# Reading an antibody interface on a HEPN domain, substitution by substitution

The target is a HEPN domain-containing protein from Planctomycetia; the sequence shown may be one domain of it.

Target sequence: MSDTRLMDLEAAWREREIEAAKLVADHPSTGLALRIYALEIRLKTLICKTLAIPFLPRQCKTHAIDELIVFTGFSSELDDPANAGIRQNWELLVDFARNRLNGIRYLPAGALDGDDLALYLSALDDPKDGVWTWLSRHP

Starting antibody Fv, with residues numbered sequentially along each chain: VH: QVQLQQSGPELEKPGASVKISCKASGYTFTDYHMNWVKQSHGKSLEWIGLIYPKAGVTSYNQKFRGKATLTVDKSSSTAYMDLLSLTSEDSAVYFCARTGPRPSDLGYWGSGTPVTVSS VL: DIELTQSPAIMSASPGEKVTMTCSASSSVRSVHWYQQKSGTSPKRWIYDTSNLDSGVPGRFSGSGSGNSYSLTISSVEAEDDATYYCQQSSNSSRTFGSGTKVEIK

Predicted starting complex, target first:
Amino acid sequence: MSDTRLMDLEAAWREREIEAAKLVADHPSTGLALRIYALEIRLKTLICKTLAIPFLPRQCKTHAIDELIVFTGFSSELDDPANAGIRQNWELLVDFARNRLNGIRYLPAGALDGDDLALYLSALDDPKDGVWTWLSRHP
Amino acid sequence: QVQLQQSGPELEKPGASVKISCKASGYTFTDYHMNWVKQSHGKSLEWIGLIYPKAGVTSYNQKFRGKATLTVDKSSSTAYMDLLSLTSEDSAVYFCARTGPRPSDLGYWGSGTPVTVSS
Amino acid sequence: DIELTQSPAIMSASPGEKVTMTCSASSSVRSVHWYQQKSGTSPKRWIYDTSNLDSGVPGRFSGSGSGNSYSLTISSVEAEDDATYYCQQSSNSSRTFGSGTKVEIK
């Protein structure tokens, strides 16, 4: 079996983002799920970059984004009071990933209503305190 | 120090509406979700919904859709809840509660606003 | 919606006694939070994420559990522990509370 390469992870999260952008308006559950998968993959690229290695370490082959953030070396930024808004949004996304993500594929269309969608997209994309916005400030 | 100061007791007639306020201090208002909770006669607690003040985005318990409306005034760091078409079943104490670092728990609670609906 | 059943509804204890109360979920949950409410006051977060004591909570309190079954234990009750304790869970953007366990200290 081949190792999980940084270059493949870089392509993969960009592909998930493109797919999510096409789907979120008409298929919000799937669109949001792809955004969270992109987030997981993005964290894995950041781990590789922090460690200066071209492959994902075996201990980092997890779906738990709350574990992955520790390996990036950026988790202490969430403890800074100036980043309280980012921390709130991060914990919201961790909760979604842990408690809703796997179950959402068994629910009918409309199970994720528009208020919930807007809440989670805001947690990712808020210009100041979005988690995706925050991570984009790192190489 | 986080403080959530709620408006005072309300006495209303059936069919009326009421607006309850929750003024926040001691933190950056827009950084945390604000929740609302109903407590009937000092017993059952029911989550009504939340609002993310930065975006004005809300999420409601389905039981309270059409009954409760959540808004904020960012300039005064105040959250509001409107209760519509009051009945005696709406008589309760209503709390605002800010999340802790994790949005799944309710880290800080207001003093509560009693609402009494009687003819 | 996931229902939380707390038991017992009311209990009495003398100072120094060990008490345990339970919170049972209708479906498996990842964790519960506990709130203490004294008569005439607002609830206070007491234990979060099943077993973590909030700041200022005495060490005689502990929380445990997993899946469908959670508990709060007071190893040696004191008069100030006279209160109602509520469990709470979050799932599917909803928050559900148990009906509470009232602890009365004799």
């Amino acid at each position: 079996m081949s190792d999980t390469r940084l270059m493949d992870l870089e392509a993969a999260w960009r592909e998930r983002e493109i797919e999510a952008a096409k789907l979120v308006a008409d298929h919000p559950s799937t669109g949001l799920a792809l955004r969270i998968y992109a987030l997981e993959i993005r964290l894995k690229t950041l781990i590789c970059k922090t460690l200066a290695i071209p492959f994902l370490p075996r201990q980092c082959k997890t779906h738990a984004i709350d574990e992955l953030i520790v390996f990036t070396g950026f988790s202490s930024e969430l403890d800074d009071p100036a980043n309280a808004g980012i921390r709130q949004n991060w914990e919201l996304l961790v909760d979604f990933a842990r408690n809703r993500l796997n179950g959402i594929r068994y629910l009918p269309a409309g199970a994720l209503d528009g208020d919930d969608l807007a809440l989670y997209l805001s947690a990712l994309d808020d210009p100041k305190d979005g988690v995706w916005t925050w991570l984009s400030r790192h190489p | 120090q986080v403080q959530l100061q709620q408006s005072g007791p309300e006495l209303e007639k059936p069919g009326a509406s009421v607006k309850i306020s929750c003024k926040a201090s001691g933190y950056t208002f827009t950084d945390y979700h604000m929740n609302w909770v109903k407590q009937s006669h000092g017993k059952s607690l029911e989550w009504i919904g939340l609002i993310y003040p930065k975006a004005g985005v809300t999420s409601y318990n389905q039981k309270f859709r059409g009954k409760a409306t959540l808004t904020v005034d960012k300039s005064s760091s105040t959250a509001y809840m409107d209760l519509l078409s009051l009945t005696s079943e709406d008589s309760a104490v209503y709390f605002c509660a800010r999340t802790g670092p994790r949005p799944s728990d309710l880290g800080y609670w207001g003093s509560g606003t009693p609402v009494t609906v009687s003819s | 919606d996931i229902e939380l059943t707390q038991s017992p509804a009311i209990m009495s204890a003398s100072p120094g006694e060990k008490v345990t109360m339970t919170c049972s979920a209708s479906s498996s949950v990842r964790s519960v939070h506990w709130y203490q409410q004294k008569s005439g006051t607002s609830p206070k977060r007491w234990i979060y994420d099943t077993s973590n004591l909030d700041s200022g909570v005495p060490g005689r309190f502990s929380g445990s559990g997993s899946g469908n079954s959670y508990s709060l234990t007071i190893s040696s009750v004191e008069a100030e522990d006279d209160a109602t304790y509520y469990c709470q869970q979050s799932s599917n953007s909803s928050r559900t509370f148990g009906s509470g366990t009232k602890v009365e200290i004799k």

Every structure and every outcome described here is computed by a model; none has been measured in an experiment.

## Heavy-chain R102→Y

Heavy-chain R102 sits in CDR-H3, where it packs against target E91 and forms a salt bridge with it. What happens when tyrosine takes its place, trading a positive charge for an aromatic ring?

The mutant ranks far worse than the starting design, which stays the reference. The model finds no placement it trusts for this mutant, so there are no new contacts to read. A likely reason is the lost charge: tyrosine cannot form a salt bridge with E91.

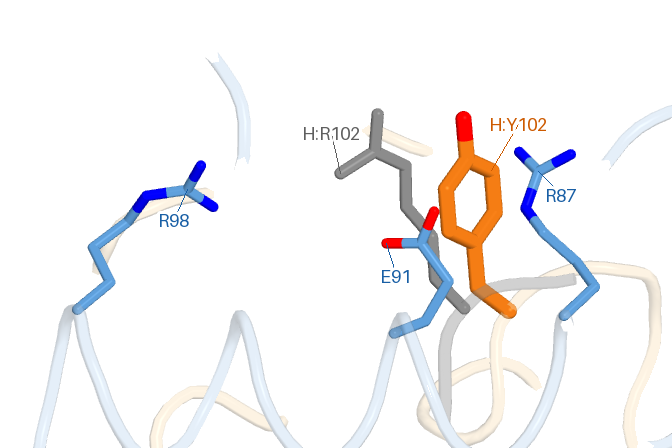
Close-up of heavy-chain R102→Y with target residues R87, E91 and R98; the old side chain is gray, the new one orange and the target blue. In every panel, a dashed line is a polar contact in that particular model; the text counts only contacts that most of the models share.

## Heavy-chain T58→M with P103→Y

Two substitutions come together. T58, in CDR-H2, only grazes target D115, while P103, in CDR-H3, packs against E91. Do a longer side chain at 58 and an aromatic one at 103 help?

Predicted binding is improved, and both substitutions are carried forward. M58 now packs against D115, and Y103 reaches L92 as well as E91. Heavy-chain Y32 gains a contact with Q88, while H33 loses its packing on L92. The larger side chains probably cover more of the target, but the pair was tested together, so neither can claim the gain.

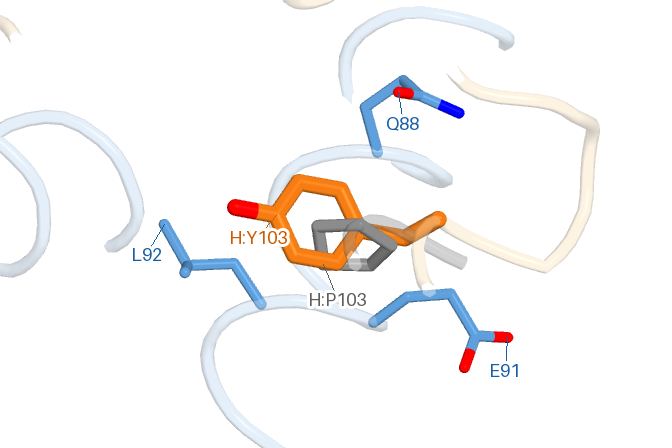
Close-up of heavy-chain P103→Y with target residues Q88, E91 and L92.

## Heavy-chain D31→S with Y103→I

D31, in CDR-H1, lies near target D129, a pairing of like charges. Y103 packs against E91 and L92. Could the mutant gain by removing the negative charge at 31 while placing a branched aliphatic side chain at 103?

It ranks worse, and the reference is kept. S31 makes only slight contact with A84, G85 and Q88. I103 still packs against E91 and L92, but heavy-chain Y52 loses its packing on L119. That loss may contribute; the contacts do not show which substitution is responsible.

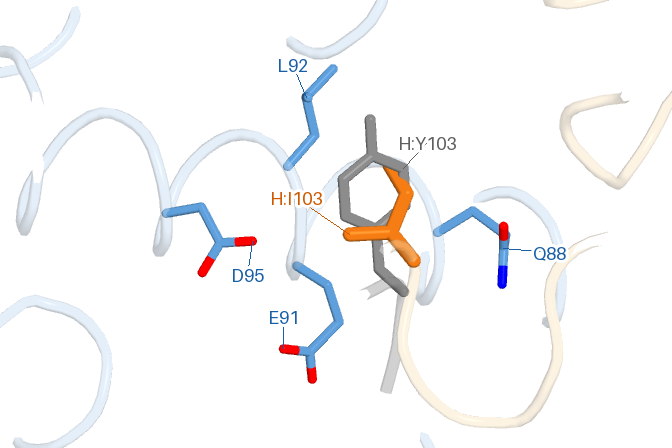
Close-up of heavy-chain Y103→I with target residues Q88, E91, L92 and D95.

## Heavy-chain M58→L with S59→M

These neighbors are both in CDR-H2. M58 packs against D115, and S59 hydrogen-bonds to D116. Can two hydrophobic side chains serve here instead?

The pair is computed to be strongly unfavorable, so M58 and S59 remain. The model does not settle on a reliable pose. Methionine at 59 cannot replace serine's side-chain hydrogen bond to an acidic residue, which is a plausible cause, though the change at 58 could also contribute.

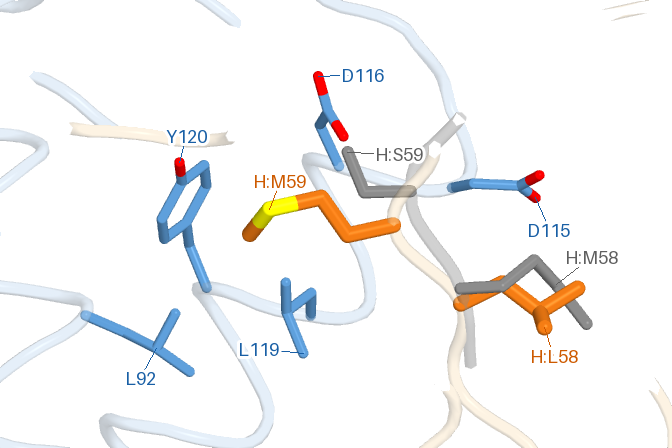
Close-up of heavy-chain S59→M and M58→L with target residues L92, D115, D116, L119 and Y120.

## Heavy-chain A55→Y

A55, in CDR-H2, has only a light contact with target S122. Is there room for a large aromatic side chain that might reach further?

The mutant ranks worse than the reference, and A55 stays. The antibody is now placed differently on the target: Y55 packs against V24 and L121 and hydrogen-bonds to D125. It makes more contacts of its own, yet the complex as a whole is predicted to be weaker. Perhaps the bulky ring does not fit the original arrangement.

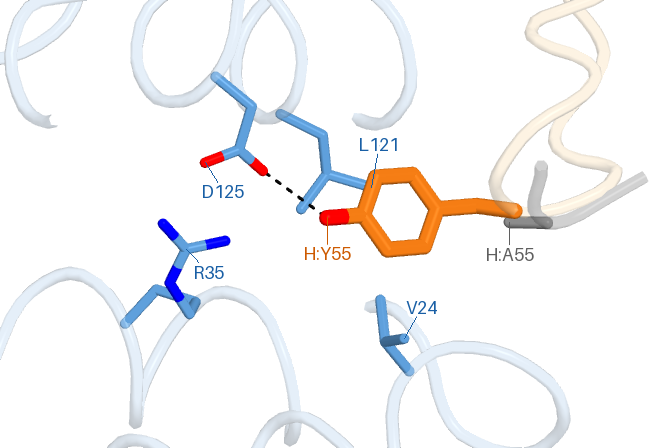
Close-up of heavy-chain A55→Y, the old binder laid onto the new pose, with target residues V24, R35, L121 and D125.

## Heavy-chain R102→H

In the current reference, R102 is modelled close to target R87, a like-charge pairing, rather than bridging to E91. Does histidine, smaller and less strongly charged, suit the spot better?

This substitution is predicted to weaken binding, and R102 is retained. H102 only brushes R87, while Y52 gains packing on N89. Easing a like-charge contact might be expected to help, so the listed contacts do not explain this result.

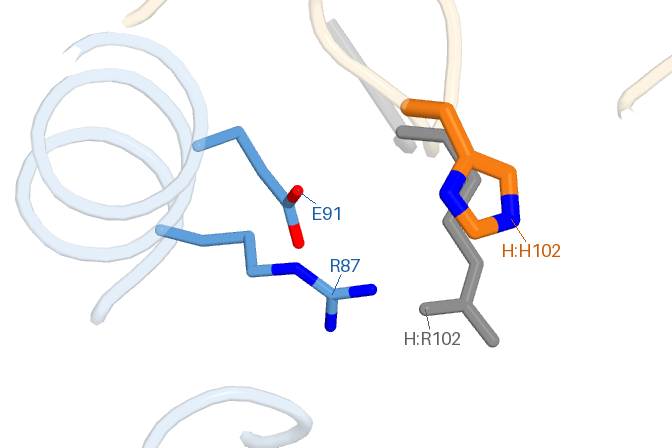
Close-up of heavy-chain R102→H with target residues R87 and E91.

## Heavy-chain H33→R

H33, in CDR-H1, sits at the middle of the target site but makes only light contact with Q88, N89, L92 and L119. What would a longer, positively charged side chain do?

The substitution is predicted to strengthen binding, and R33 joins the reference. R33 hydrogen-bonds to N89, and heavy-chain R102 is again modelled in a salt bridge with E91. A longer polar side chain able to engage N89 is a reasonable explanation.

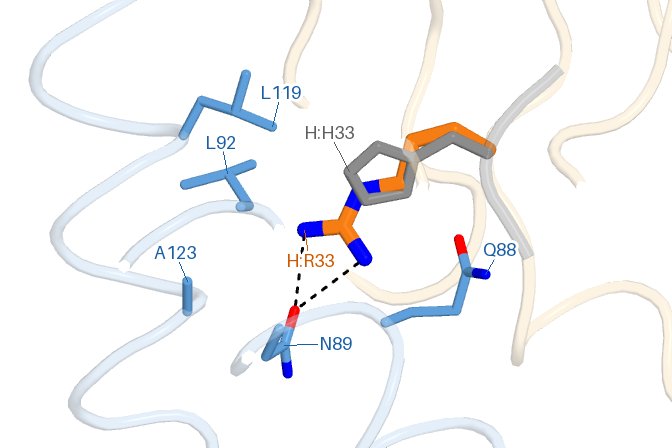
Close-up of heavy-chain H33→R with target residues Q88, N89, L92, L119 and A123.

## Heavy-chain Y103→F

Y103 packs against E91 and L92 from CDR-H3. Phenylalanine keeps the ring and drops the hydroxyl. Does the hydroxyl matter?

Predicted binding is essentially unchanged, and the reference keeps Y103. F103 packs against the same two target residues. This suggests that the ring does most of the work at this position and the hydroxyl little.

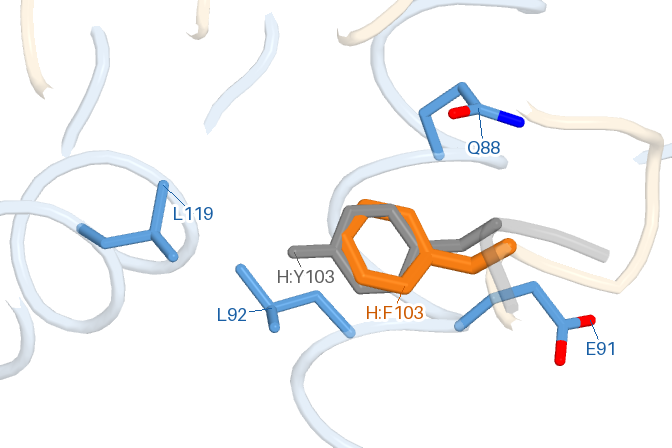
Close-up of heavy-chain Y103→F with target residues Q88, E91, L92 and L119.

## Heavy-chain R33→N with S59→I

R33 hydrogen-bonds to N89, and S59 to D116. Can the interface accept a short polar side chain at 33 and a purely hydrophobic one at 59?

The double mutant is predicted to destabilize the complex severely, and neither substitution is kept. Once more the model offers no dependable pose. Isoleucine cannot make a side-chain hydrogen bond to D116, and asparagine is much shorter than arginine; either change, or both, could be to blame.

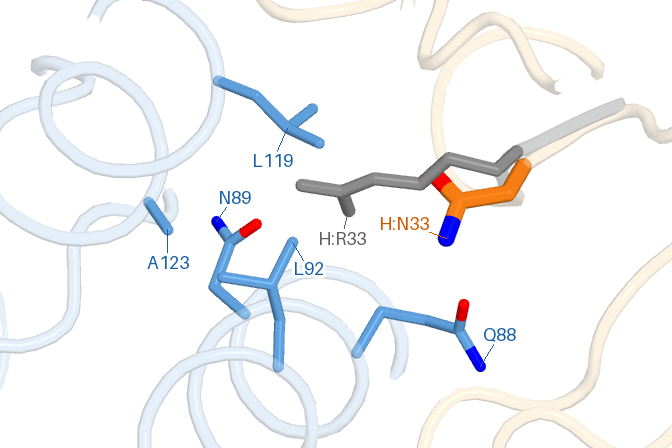
Close-up of heavy-chain R33→N, the variant laid onto the earlier design's pose, with target residues Q88, N89, L92, L119 and A123.

## Heavy-chain L50→F

L50, in CDR-H2, packs against target L119, one hydrophobic side chain on another. Would a larger, aromatic hydrophobic group do as well?

The mutant ranks far worse, and L50 stays. No believable pose emerges. Since phenylalanine is also hydrophobic, polarity is an unlikely culprit; its size and shape may simply not fit here.

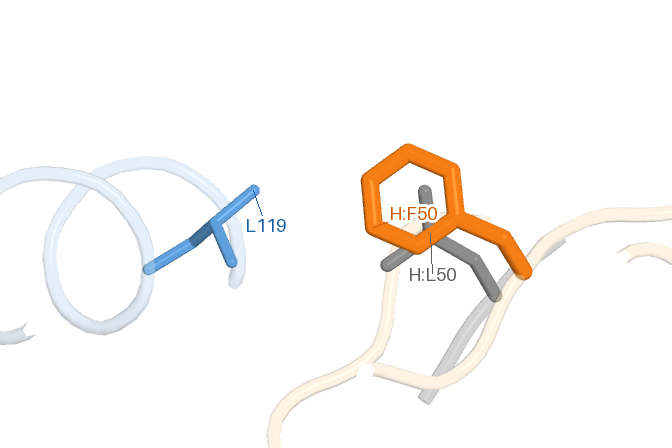
Close-up of heavy-chain L50→F with target residue L119.

## Heavy-chain R33→Y with K54→N

R33 hydrogen-bonds to N89. K54, in CDR-H2, packs against D126 and forms a salt bridge with D129. What if an aromatic side chain replaces the first and a short, neutral polar one the second?

The combination is computed to be favorable, and both substitutions enter the reference. Y33 packs against Q88 and L92 while keeping a hydrogen bond to N89. N54 gives up the salt bridge but hydrogen-bonds to D126. D31 now forms a salt bridge with target K128, and Y52 packs on N89. Tyrosine's mix of ring and hydroxyl may suit this spot, but the separate effect of K54→N is unknown.

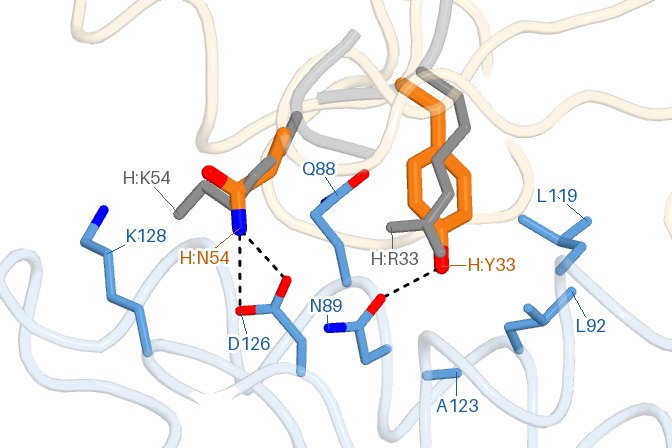
Close-up of heavy-chain R33→Y and K54→N with target residues Q88, N89, L92, L119, A123, D126 and K128.

## Heavy-chain Y33→F with M58→T

Y33 packs against Q88 and L92 and hydrogen-bonds to N89; M58 packs against D115. How does the complex respond when 33 loses its hydroxyl and 58 returns to the starting threonine?

Predicted binding is reduced, so Y33 and M58 stay. F33 still packs against Q88 and L92 but lacks the hydrogen bond to N89, and T58 merely skims D115, D116 and L119. Both losses point the same way, and this mutant cannot separate them.

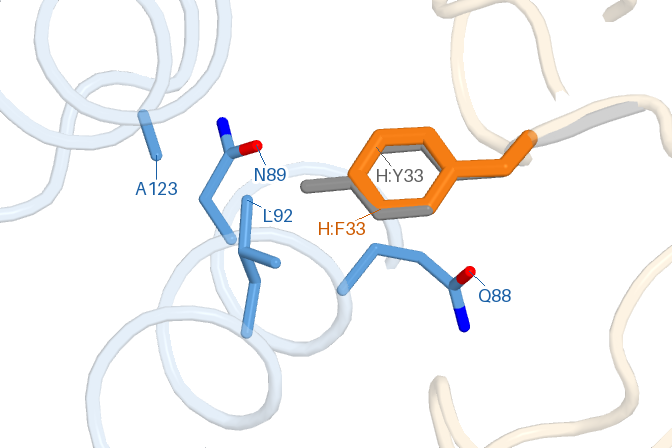
Close-up of heavy-chain Y33→F with target residues Q88, N89, L92 and A123.

## Light-chain S93→F

Light-chain S93, in CDR-L3, lies near target L92, D95, D116, L119 and Y120 but hardly contacts them. Can a large aromatic side chain make use of that surface?

The mutant ranks about level with the reference, which keeps S93. F93 does pack against L92, D116, L119 and Y120, but heavy-chain Y52 loses its packing on N89. The gain in one place may be offset by the loss in the other.

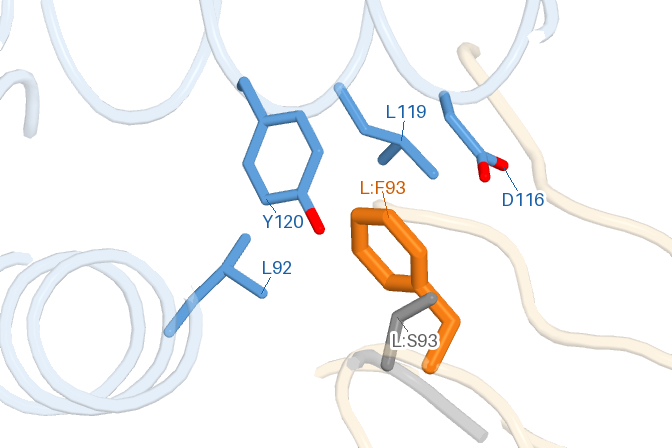
Close-up of light-chain S93→F with target residues L92, D116, L119 and Y120.

## Heavy-chain Y33→F

Here the Y33 substitution is made alone, with M58 left in place. Is the hydroxyl at 33 important in its own right?

The mutant ranks worse, and Y33 is kept. F33 packs against Q88 and L119, and its backbone hydrogen-bonds to Q88, but the contacts with N89 and L92 are gone. With only one residue changed, the loss belongs to this substitution, and the missing hydroxyl is the likely reason.

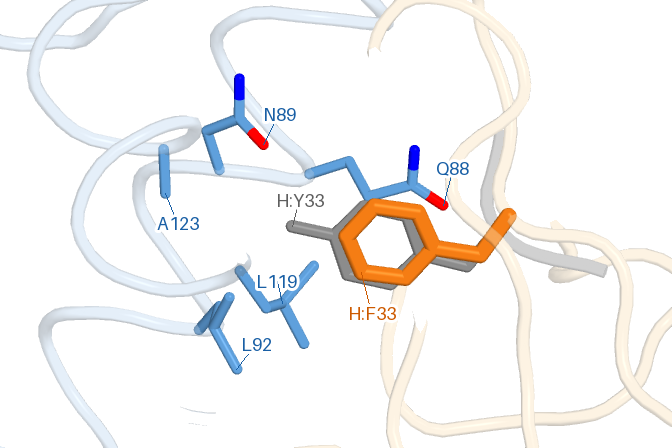
Close-up of heavy-chain Y33→F with target residues Q88, N89, L92, L119 and A123.

## Light-chain S93→L

Light-chain S93 still makes only faint contact with its target neighbors. How does leucine, hydrophobic but not aromatic, behave there?

This substitution is predicted to stabilize the complex, and L93 is carried forward. It packs against L92, D116, L119 and Y120, the same four residues phenylalanine reaches, without a recorded loss elsewhere. A mid-sized hydrophobic side chain probably suits this partly hydrophobic patch.

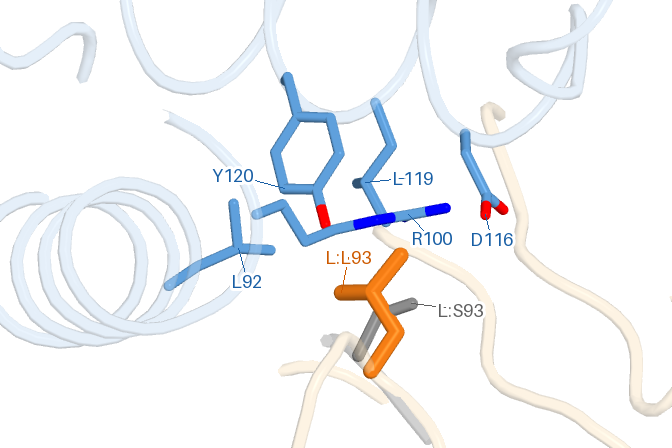
Close-up of light-chain S93→L with target residues L92, R100, D116, L119 and Y120.

## Heavy-chain T28→L with Y32→F

Both residues are in CDR-H1. T28 barely meets target K128, and Y32 packs against A84 and Q88. Does it matter if both become more hydrophobic?

Predicted binding is unchanged, and the reference stands. L28 remains at the edge of K128, and F32 packs against A84 and Q88 just as tyrosine does. With the contacts preserved, a level result is unsurprising.

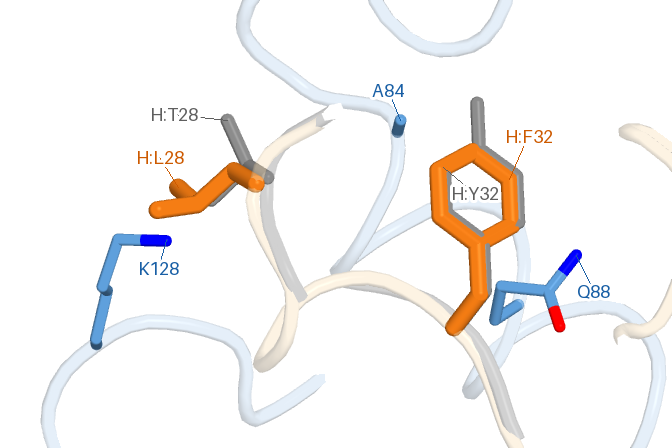
Close-up of heavy-chain Y32→F and T28→L with target residues A84, Q88 and K128.

## The final design

The best design carries heavy-chain H33→Y, K54→N, T58→M and P103→Y, plus light-chain S93→L. It ranks far better than the start, with a confidently predicted interface.

Final design: VH: QVQLQQSGPELEKPGASVKISCKASGYTFTDYYMNWVKQSHGKSLEWIGLIYPNAGVMSYNQKFRGKATLTVDKSSSTAYMDLLSLTSEDSAVYFCARTGPRYSDLGYWGSGTPVTVSS VL: DIELTQSPAIMSASPGEKVTMTCSASSSVRSVHWYQQKSGTSPKRWIYDTSNLDSGVPGRFSGSGSGNSYSLTISSVEAEDDATYYCQQSSNLSRTFGSGTKVEIK

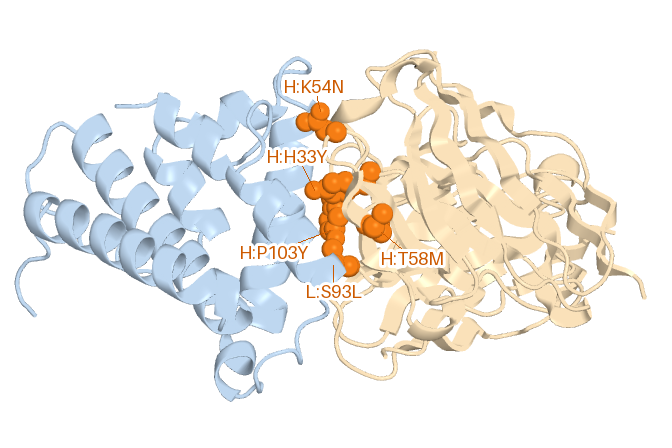
The whole final complex, with the target pale blue, the binder pale orange and the side chains that differ from the start shown as orange spheres.

## What this target wants from a binder

The predictions favor a heavy chain centered on target Q88, N89, E91 and L92, with support from the light chain. At heavy-chain 33, they favor a side chain that offers both a ring and a hydroxyl: tyrosine packs on Q88 and L92 and hydrogen-bonds to N89, and phenylalanine alone does worse. At 103, an aromatic ring against E91 and L92 is favored, with or without the hydroxyl; isoleucine fares worse, but only alongside D31→S.

Arginine at 102 is worth keeping, since tyrosine and histidine both lose. Its modelled partner shifts between E91 and R87, so the reason is uncertain. Leucine at 50 faces L119, and phenylalanine is strongly disfavored there. Serine at 59 hydrogen-bonds to D116, and both mutants with a hydrophobic residue there fail badly, though each carries a second change. Small alanine at 55 is preferred to tyrosine.

On the light chain, position 93 favors leucine against L92, L119 and Y120; phenylalanine touches the same residues without a predicted gain.

Some lessons stay open. Methionine at 58 and asparagine at 54 arrive in winning pairs and are never isolated, and M58 is not among the final design's listed contacts. D31 ends up in a salt bridge with K128, which makes an acidic residue there sensible but not proven.

In general, the predictions favor matching hydrogen bonds to the target's polar residues and filling the patch around L92 and L119 with side chains of suitable size. They warn against burying polar partners under hydrophobic groups, and against assuming that a bigger side chain or more contacts means a better binder.